The target is the flagellar protein FliS.

Target sequence: MSSSNNPENFRPRTAGGSQQYVDSSIRMASPARLRLMLTERAVEVATTLSRLWRSGEKLGPNEHSLSLLELIGELLNGISGSQDPEEKKLCSQVSDLYVFLSKHLLIAEDTSNADYIDEIQIVLAIEAETWRAVCAQELTSRQSAVSPPHATPSAATSGGLNFSA

Starting nanobody, numbered sequentially along the chain: EVQVVESGGGLVQPGGSLRLSCAASGFTFSTDLLVLGWYRQAPGNQHERVAIITKVGVTYYPDSVKGRFTISRDNAKNTGYLQMNSLKSEDTAVYYCAASLKSRRGYLYWGQGTQVTVSS

Folding the sequences together gives this model.
């Protein structure tokens, strides 16, 4: 099972409920929705990691910091190249952001620096807002011909061009 | 069965070099690997991470080994490497390879370790 294609957390609940809920959500996800789900999971994991380190628990690299590194890596890996020079430049800028987040996390693990994790969480939360807007625009486009007049592809500036499997 | 197995450890004089290998079985680097890492543990100490490489090639090293150690991987050989140069006595430890896979997130598959001893 691919963890990047499974927007895991679905928090502990009775066993049957959690698993059924996750399975239904995944089956119908568009590429933008899948990216939103991964980004929201990364925000959750970053939030958890920051709280643990501030409380003095699980200092240093742990399962949460590893999971965060994995999620950032999948978000980075899902940025597709294009032969169009404008799209290549945009993809490069978005890729640089996720490379920075990966390095920032690895530095933070050396000293359990929760301030660095909070910075990562903020950037990921902004990315999640961008992808929520893209997903809302997709729903509106399917239901009607009304195009939001200023729904720029700001998601494209943050890596919403293509996912690769 | 997923396994990683280290090799290449040994006795070396200060200033010497060693190259450790991490051979994978039960999975494929190009399709399954998310993160590969090298860790070390000296007696009485906790594990120290000495190198990381992600699926997309981002690397990181702590200051204690930066500039002396280089992690790499060869997807065709399904093998990771740690090149260790300018070795010091404080590098003496058991070195472990660890892999994070797409199939089980947040979990590291550890090897059994290989001893590196730097002694004058």
């Amino acid at each position: 099972m691919s963890s990047s294609n499974n927007p895991e957390n679905f928090r502990p609940r009775t066993a049957g409920g959690s698993q059924q809920y996750v399975d239904s959500s995944i089956r119908m996800a568009s590429p933008a929705r899948l990216r939103l789900m991964l980004t929201e999971r990364a925000v959750e994991v970053a939030t958890t990691l920051s709280r643990l380190w501030r409380s003095g628990e699980k200092l240093g690299p742990n399962e949460h910091s590893l999971s965060l590194l994995e999620l950032i890596g999948e978000l980075l890996n899902g940025i597709s190249g294009s032969q169009d020079p404008e799209e290549k430049k945009l993809c490069s800028q978005v890729s640089d952001l996720y490379v920075f987040l990966s390095k920032h996390l690895l530095i933070a693990e050396d000293t359990s620096n929760a301030d660095y994790i909070d910075e990562i969480q903020i950037v990921l939360a902004i990315e999640a807002e961008t992808w929520r807007a893209v997903c809302a625009q997709e729903l509106t486009s399917r239901q009607s011909a009304v195009s939001p007049p200023h729904a720029t592809p700001s998601a494209a500036t943050s890596g919403g061009l293509n996912f690769s499997a | 069965e997923v396994q990683v197995v280290e090799s290449g450890g040994g006795l070396v004089q200060p200033g010497g070099s060693l190259r450790l290998s991490c051979a994978a079985s039960g999975f494929t680097f190009s399709t399954d690997l998310l993160v590969l890492g090298w860790y070390r543990q000296a007696p009485g100490n906790q594990h120290e991470r000495v190198a990381i490489i992600t699926k997309v090639g981002v690397t990181y090293y702590p200051d204690s080994v930066k500039g002396r150690f280089t992690i790499s991987r060869d997807n065709a050989k399904n093998t990771g490497y740690l090149q260790m140069n300018s070795l010091k006595s404080e590098d003496t430890a058991v070195y472990y390879c660890a892999a994070s896979l797409k199939s089980r997130r947040g979990y590291l598959y550890w090897g059994q370790g290989t001893q590196v001893t730097v002694s004058s």

All structures and binding effects described here are computational predictions, and none comes from experiment.

## Design 1: T54I

By the model's reckoning, the T54I variant is a much stronger binder than the starting nanobody. In CDR2, Thr54 rests against the target's Leu69, whereas Ile54 lies against its Gly73. Glycine leaves a helix surface exposed, which a larger, nonpolar side chain plausibly covers better. Nearby, binder Lys55 and Val58 take over from Val56 in touching target Leu76. T54I is carried forward.

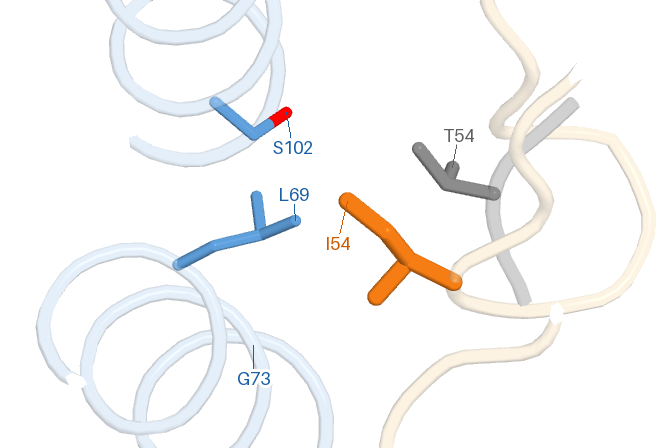
T54I beside target Leu69, Gly73 and Ser102, with the old side chain gray, the new one orange and target residues blue. Each close-up shows one of several predicted models, with close polar atoms joined by dashes; the text goes by what most predictions agree on, which may be fewer bonds.

## Design 2: R104K

In terms of predicted binding, R104K is neither a gain nor a loss relative to the best design so far. Neither side chain at this CDR3 position makes lasting contact with FliS, and the charge is conserved. The mutation is not adopted here.

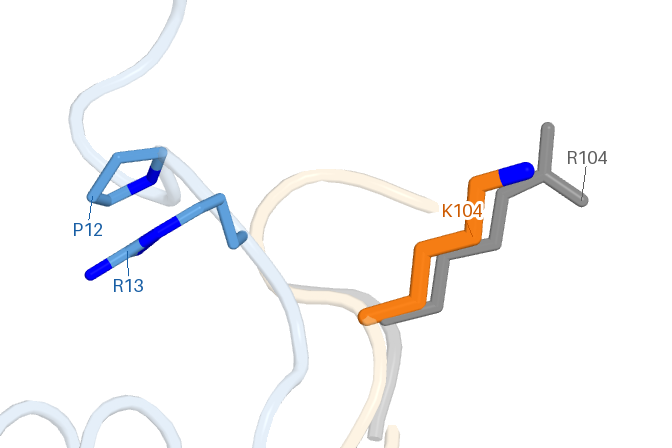
R104K with target Pro12 and Arg13.

## Design 3: G106Y

G106Y pushes predicted binding sharply downward. Gly106 in CDR3 hydrogen-bonds through its backbone to target Glu70, and with tyrosine there the nanobody has no reliable placement. Such a close backbone approach probably leaves little room for a side chain.

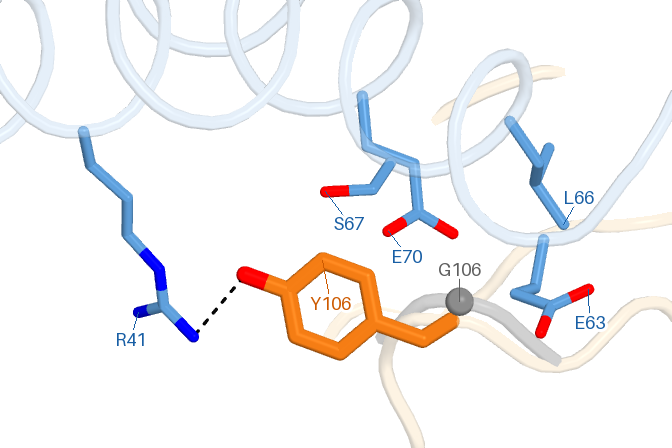
G106Y with target Leu66, Ser67 and Glu70.

## Design 4: R104K+R105W+L108W

The R104K+R105W+L108W variant looks, in the model, like a far worse binder than the best design so far. It replaces Arg105, which forms a salt bridge with target Glu74, and Leu108, which touches target Leu66. No convincing complex emerges. Since R104K alone is neutral, suspicion falls on one or both bulky tryptophans.

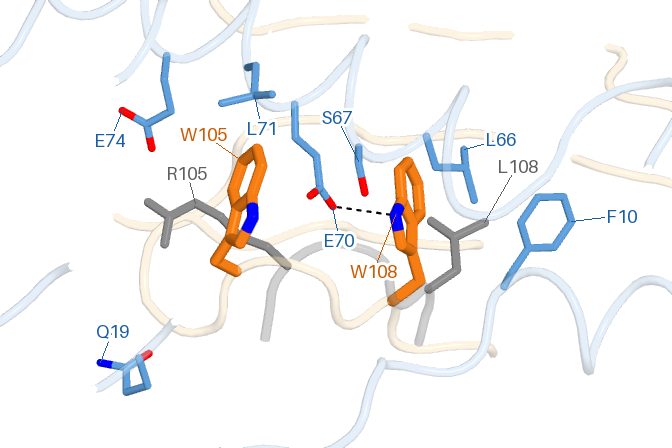
R105W and L108W with target Leu66, Glu70 and Glu74.

## Design 5: K55E+T59E+R104K

The K55E+T59E+R104K variant is a keeper, predicted to bind the target better. Lys55 leans on target Leu76, whereas Glu55 meets target Asn77 and forms a hydrogen bond, a natural pairing of carboxylate and amide. Binder position 59 only grazes target Lys103 before and after, and position 104 stays free. The nanobody also shifts, returning its Val56 to target Leu76 and Asn77. The new bond may contribute, but its effect is not isolated. All three mutations are carried forward.

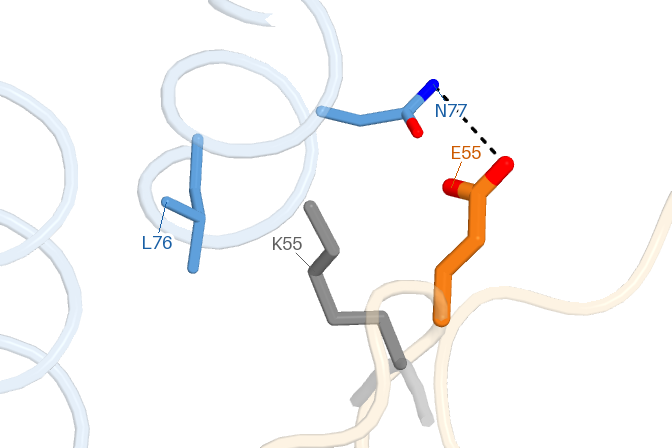
K55E with target Leu76 and Asn77.

## Design 6: I54T+V56G+Y107K

By the model's reckoning, I54T+V56G+Y107K binds far more weakly than the best design so far. Beforehand, Ile54 touches target Leu69, Val56 covers target Leu76 and Asn77, and Tyr107 skims target Leu66 and Glu70. Afterward, the complex is uncertain. Undoing the favorable T54I is a likely cause, though the other mutations may share the blame.

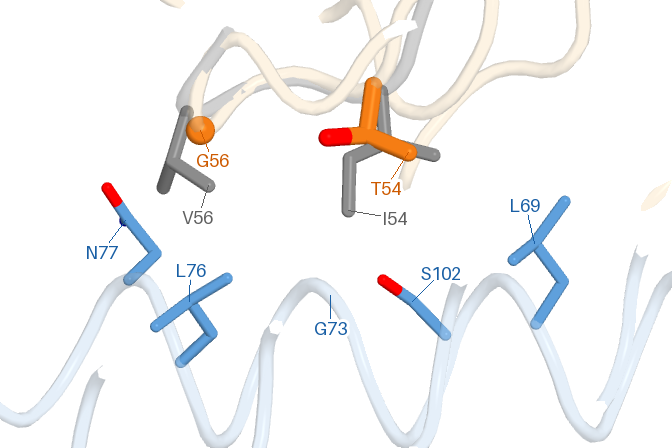
I54T and V56G overlaid on the earlier pose, with target Leu69, Gly73, Leu76 and Asn77.

## Design 7: E55R

In terms of computed binding, E55R is a step backward. Arg55 still touches target Asn77 but lacks the hydrogen bond made by Glu55. This suggests that, in this setting, the polar interaction is worth more than contact alone.

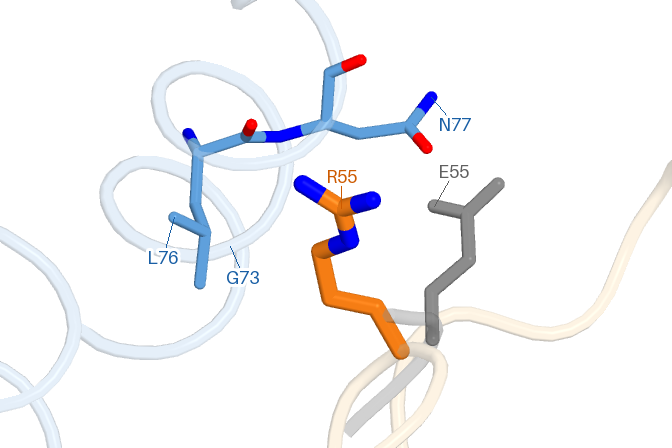
E55R with target Gly73, Leu76 and Asn77, the old binder overlaid on the new pose.

## Design 8: I52D+E55K+R105G

I52D+E55K+R105G drives predicted binding steeply downward. It puts a charge where Ile52 meets target Leu106, replaces the Glu55 that bonds to target Asn77, and removes the arginine paired with target Glu74. No dependable pose remains, and any of these changes could be responsible.

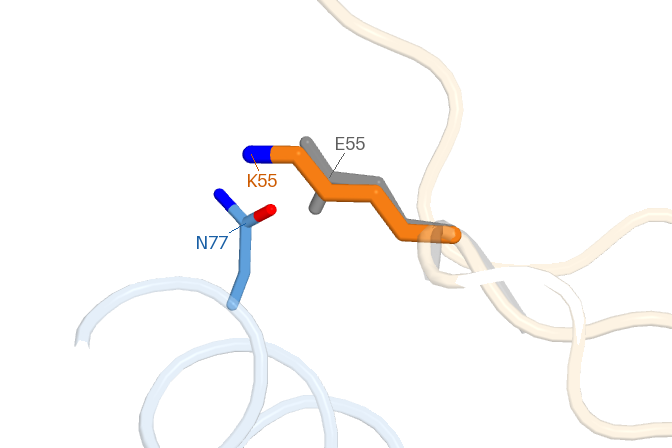
E55K overlaid on the earlier pose, with target Asn77.

## Design 9: L34R

The modelled L34R variant looks like neither a better nor a worse binder than the best design so far. In CDR1, Arg34 keeps leucine's contacts with target Glu70 and Glu74 and adds a salt bridge to the latter. The pose shifts, bringing binder Arg105 against target Glu70 and Leu71 but parting binder Glu55 from target Asn77. Gains and losses may cancel, and the mutation is not adopted here.

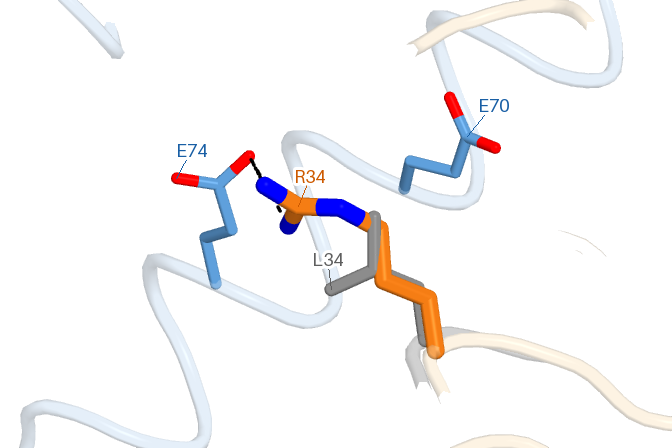
L34R with target Glu70 and Glu74.

## Design 10: Y60R

The Y60R variant is one to drop, predicted to bind much worse. Tyr60 in CDR2 lies on target Leu106 and Ile107 and hydrogen-bonds to target Asp110. Arg60 keeps both nonpolar contacts and forms a salt bridge with that aspartate. However, the nanobody moves, and its framework Arg49 loses its own bonds to target Asp110 and the Leu106 backbone. The new arginine may simply compete with one already well placed.

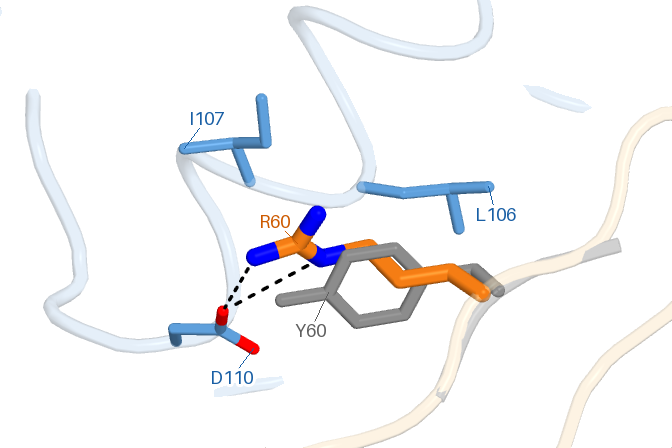
Y60R with target Leu106, Ile107 and Asp110, the old binder overlaid on the new pose.

## Design 11: S100R+R105Y+G106K

By the model's reckoning, S100R+R105Y+G106K is a far weaker binder. In the best design so far, Ser100 and Gly106 hydrogen-bond to target Glu70, while Arg105 pairs with target Glu74. The variant cannot be placed reliably. Extra positive charge near these glutamates apparently cannot substitute for the original fit of CDR3.

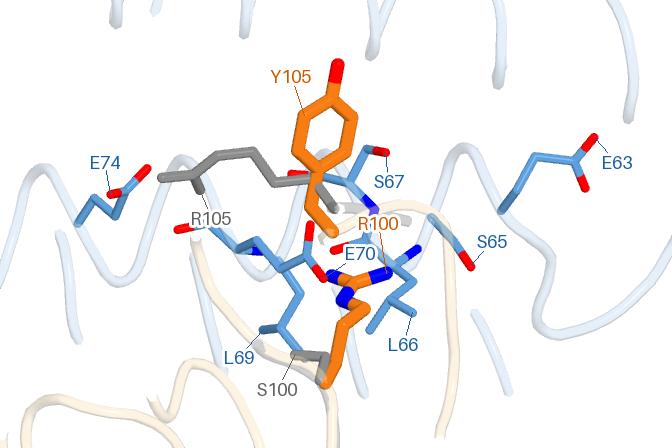
R105Y and S100R overlaid on the earlier pose, with target Leu66, Glu70 and Glu74.

## Design 12: V56L+Y60Q+R105Y

For predicted binding, V56L+Y60Q+R105Y is a large step backward. It alters Val56 beside target Leu76 and Asn77, removes the ring lying on target Leu106 and Ile107, and takes away the charge facing target Glu74. With no trustworthy complex to inspect, the cost cannot be divided among them.

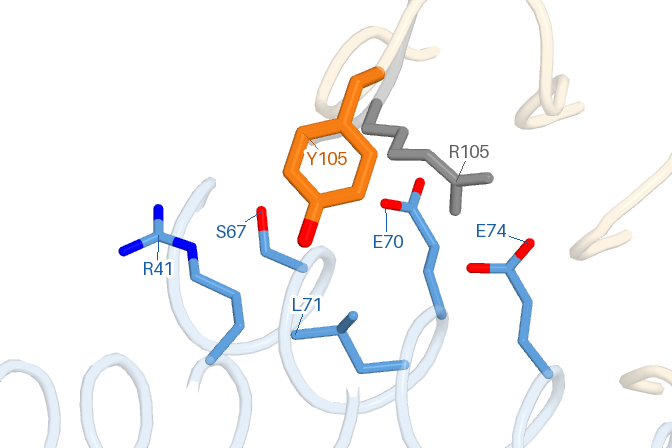
R105Y overlaid on the earlier pose, with target Glu70, Leu71 and Glu74.

## Design 13: L34M+V58T+G106P

L34M+V58T+G106P sends computed binding far downward, leaving no credible pose. Leu34 originally touches target Glu70 and Glu74, and Val58 touches target Val99 and Lys103. Proline restricts the backbone and lacks an amide hydrogen, so it could break the bond from binder position 106 to target Glu70, although it is not tested alone.

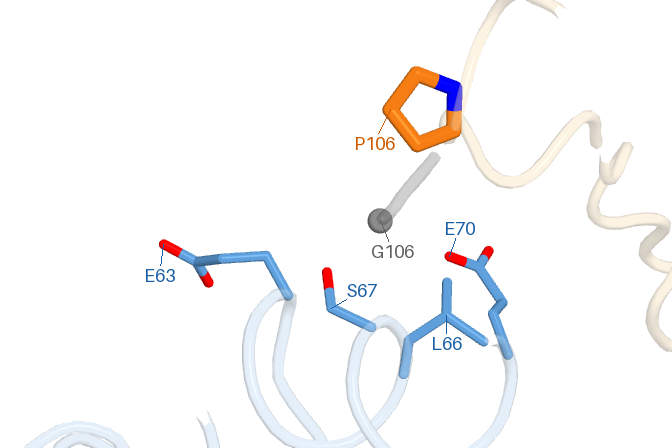
G106P overlaid on the earlier pose, with target Leu66, Ser67 and Glu70.

## Design 14: L34Y+I52V+Y107I

The L34Y+I52V+Y107I variant looks like a worse binder in the prediction. Tyr34 stays against target Glu70 and now hydrogen-bonds to Glu74, the smaller Val52 still reaches target Leu106, and Ile107 finds target Pro12 and Arg13. The pose shifts, and binder Glu55 and Val56 no longer nestle against target Asn77, a loss that may outweigh the additions.

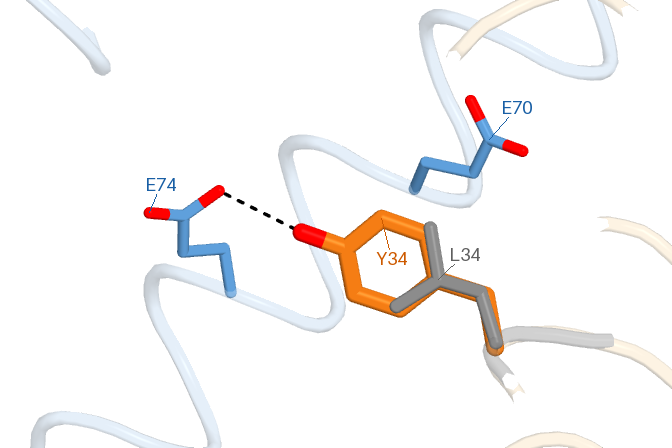
L34Y with target Glu70 and Glu74, the old binder overlaid on the new pose.

## Design 15: R105N

The R105N variant is discarded, with much worse binding expected. Asparagine is short and neutral, so it cannot reproduce the salt bridge from Arg105 to target Glu74, and no well-defined complex results. This single mutation suggests that losing Arg105 could be enough to account for designs 4, 8, 11 and 12.

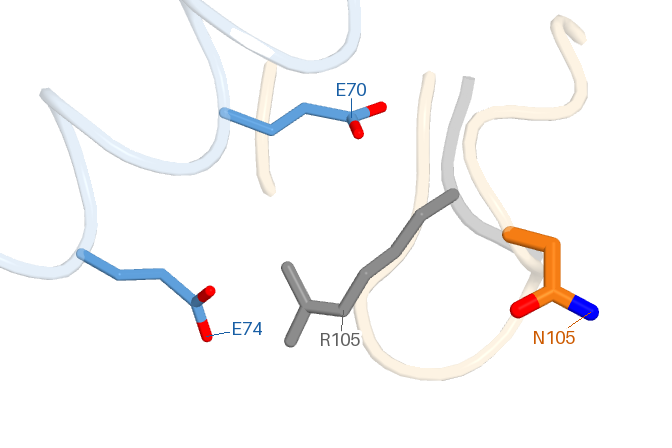
R105N overlaid on the earlier pose, with target Glu70 and Glu74.

## Design 16: V56L

By the model's reckoning, the V56L variant is a weaker binder than the best design so far. Both valine and leucine touch target Leu76 and Asn77, so the contacts do not explain the difference.

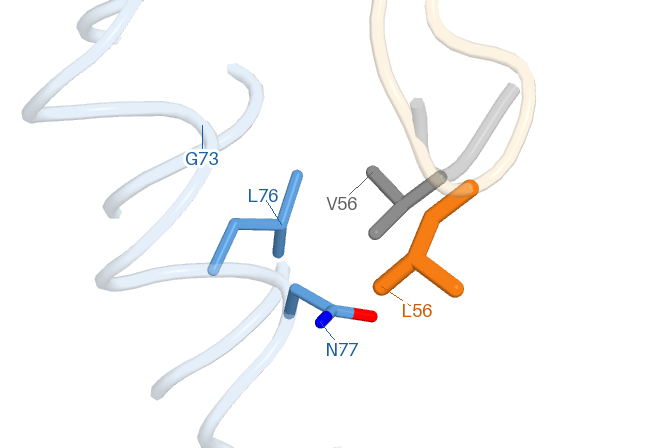
V56L with target Gly73, Leu76 and Asn77.

## Design 17: L34R+V56G+Y107K

In terms of predicted binding, L34R+V56G+Y107K is an improvement over the best design so far. Arg34 adds a salt bridge to target Glu74, Gly56 gives up most of valine's contact with target Leu76 and Asn77, and Lys107, like tyrosine, only brushes target Leu66 and Glu70. Binder Arg49, Glu55 and Arg105 gain contacts with target Leu106, Gly73 and Ser67, respectively, while binder Val35 leaves target Leu69.

L34R alone is neutral, and the other two mutations fare badly alongside I54T in design 6, so their value seems to depend on context. All three are carried forward.

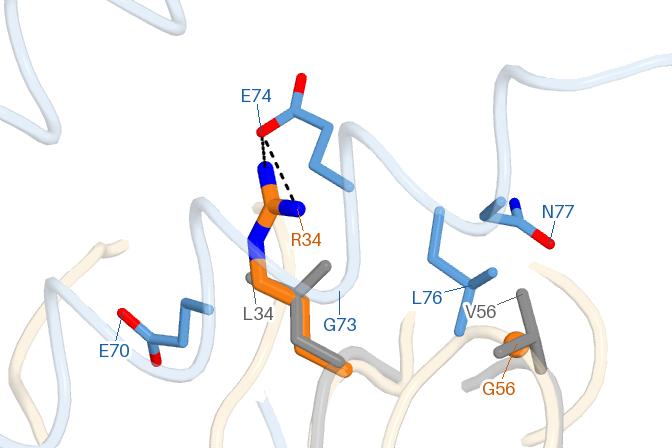
L34R and V56G with target Glu70, Glu74, Leu76 and Asn77.

## Design 18: R34F+R105W+G106Y

R34F+R105W+G106Y pushes modelled binding sharply downward. Aromatic rings replace both arginines paired with target Glu74, as well as the glycine bonded to target Glu70. The nanobody finds no clear pose, consistent with the single mutations in designs 3 and 15.

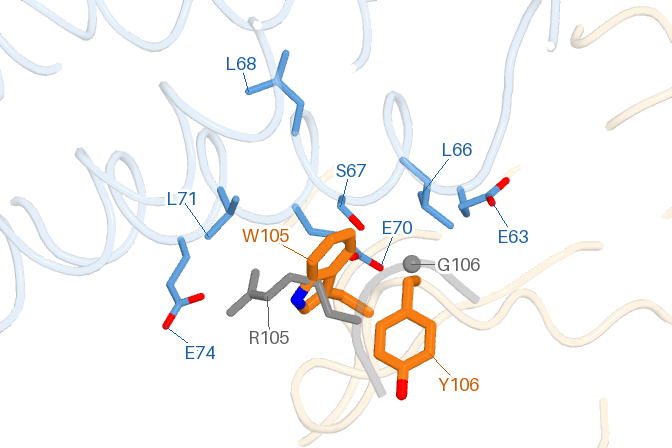
R105W and G106Y overlaid on the earlier pose, with target Ser67, Glu70, Leu71 and Glu74.

## What FliS wants from a binder

The best design overall is design 17, which carries L34R+T54I+K55E+V56G+T59E+R104K+Y107K and is predicted to bind far better than the start, with a confidently modelled interface.

Final sequence: EVQVVESGGGLVQPGGSLRLSCAASGFTFSTDLRVLGWYRQAPGNQHERVAIIIEGGVEYYPDSVKGRFTISRDNAKNTGYLQMNSLKSEDTAVYYCAASLKSKRGKLYWGQGTQVTVSS

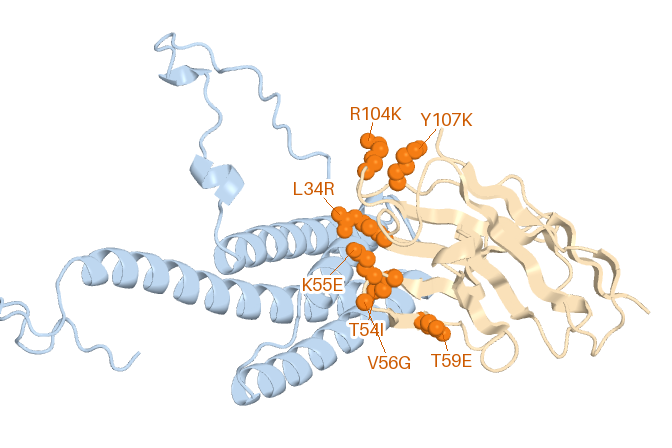
The final complex, with the target pale blue, the binder pale orange and side chains that differ from the start as orange spheres.

At the target's acidic Glu70 and Glu74, the predictions favor a binder with arginine at 105 for the salt bridge, and glycine at 106 and serine at 100 for hydrogen bonds. Binder Arg34 adds another salt bridge, though it accompanies a gain only in combination.

Along the target's nonpolar helical surfaces, they favor isoleucine over threonine at binder position 54. The binder's Ile52, Val58 and Leu108 cover target Leu106, Val99 and Leu66, respectively, although none is varied alone. Around target Leu106 and Asp110, the preferred pairing is an aromatic Tyr60 with a charged Arg49. Binder position 55 does better with glutamate than arginine, and position 56 appears to suit a small residue.

The predictions argue against removing the charge at binder position 105, crowding position 106, lengthening position 56 or placing arginine at 60. A new contact appears to help only when it outweighs those it displaces.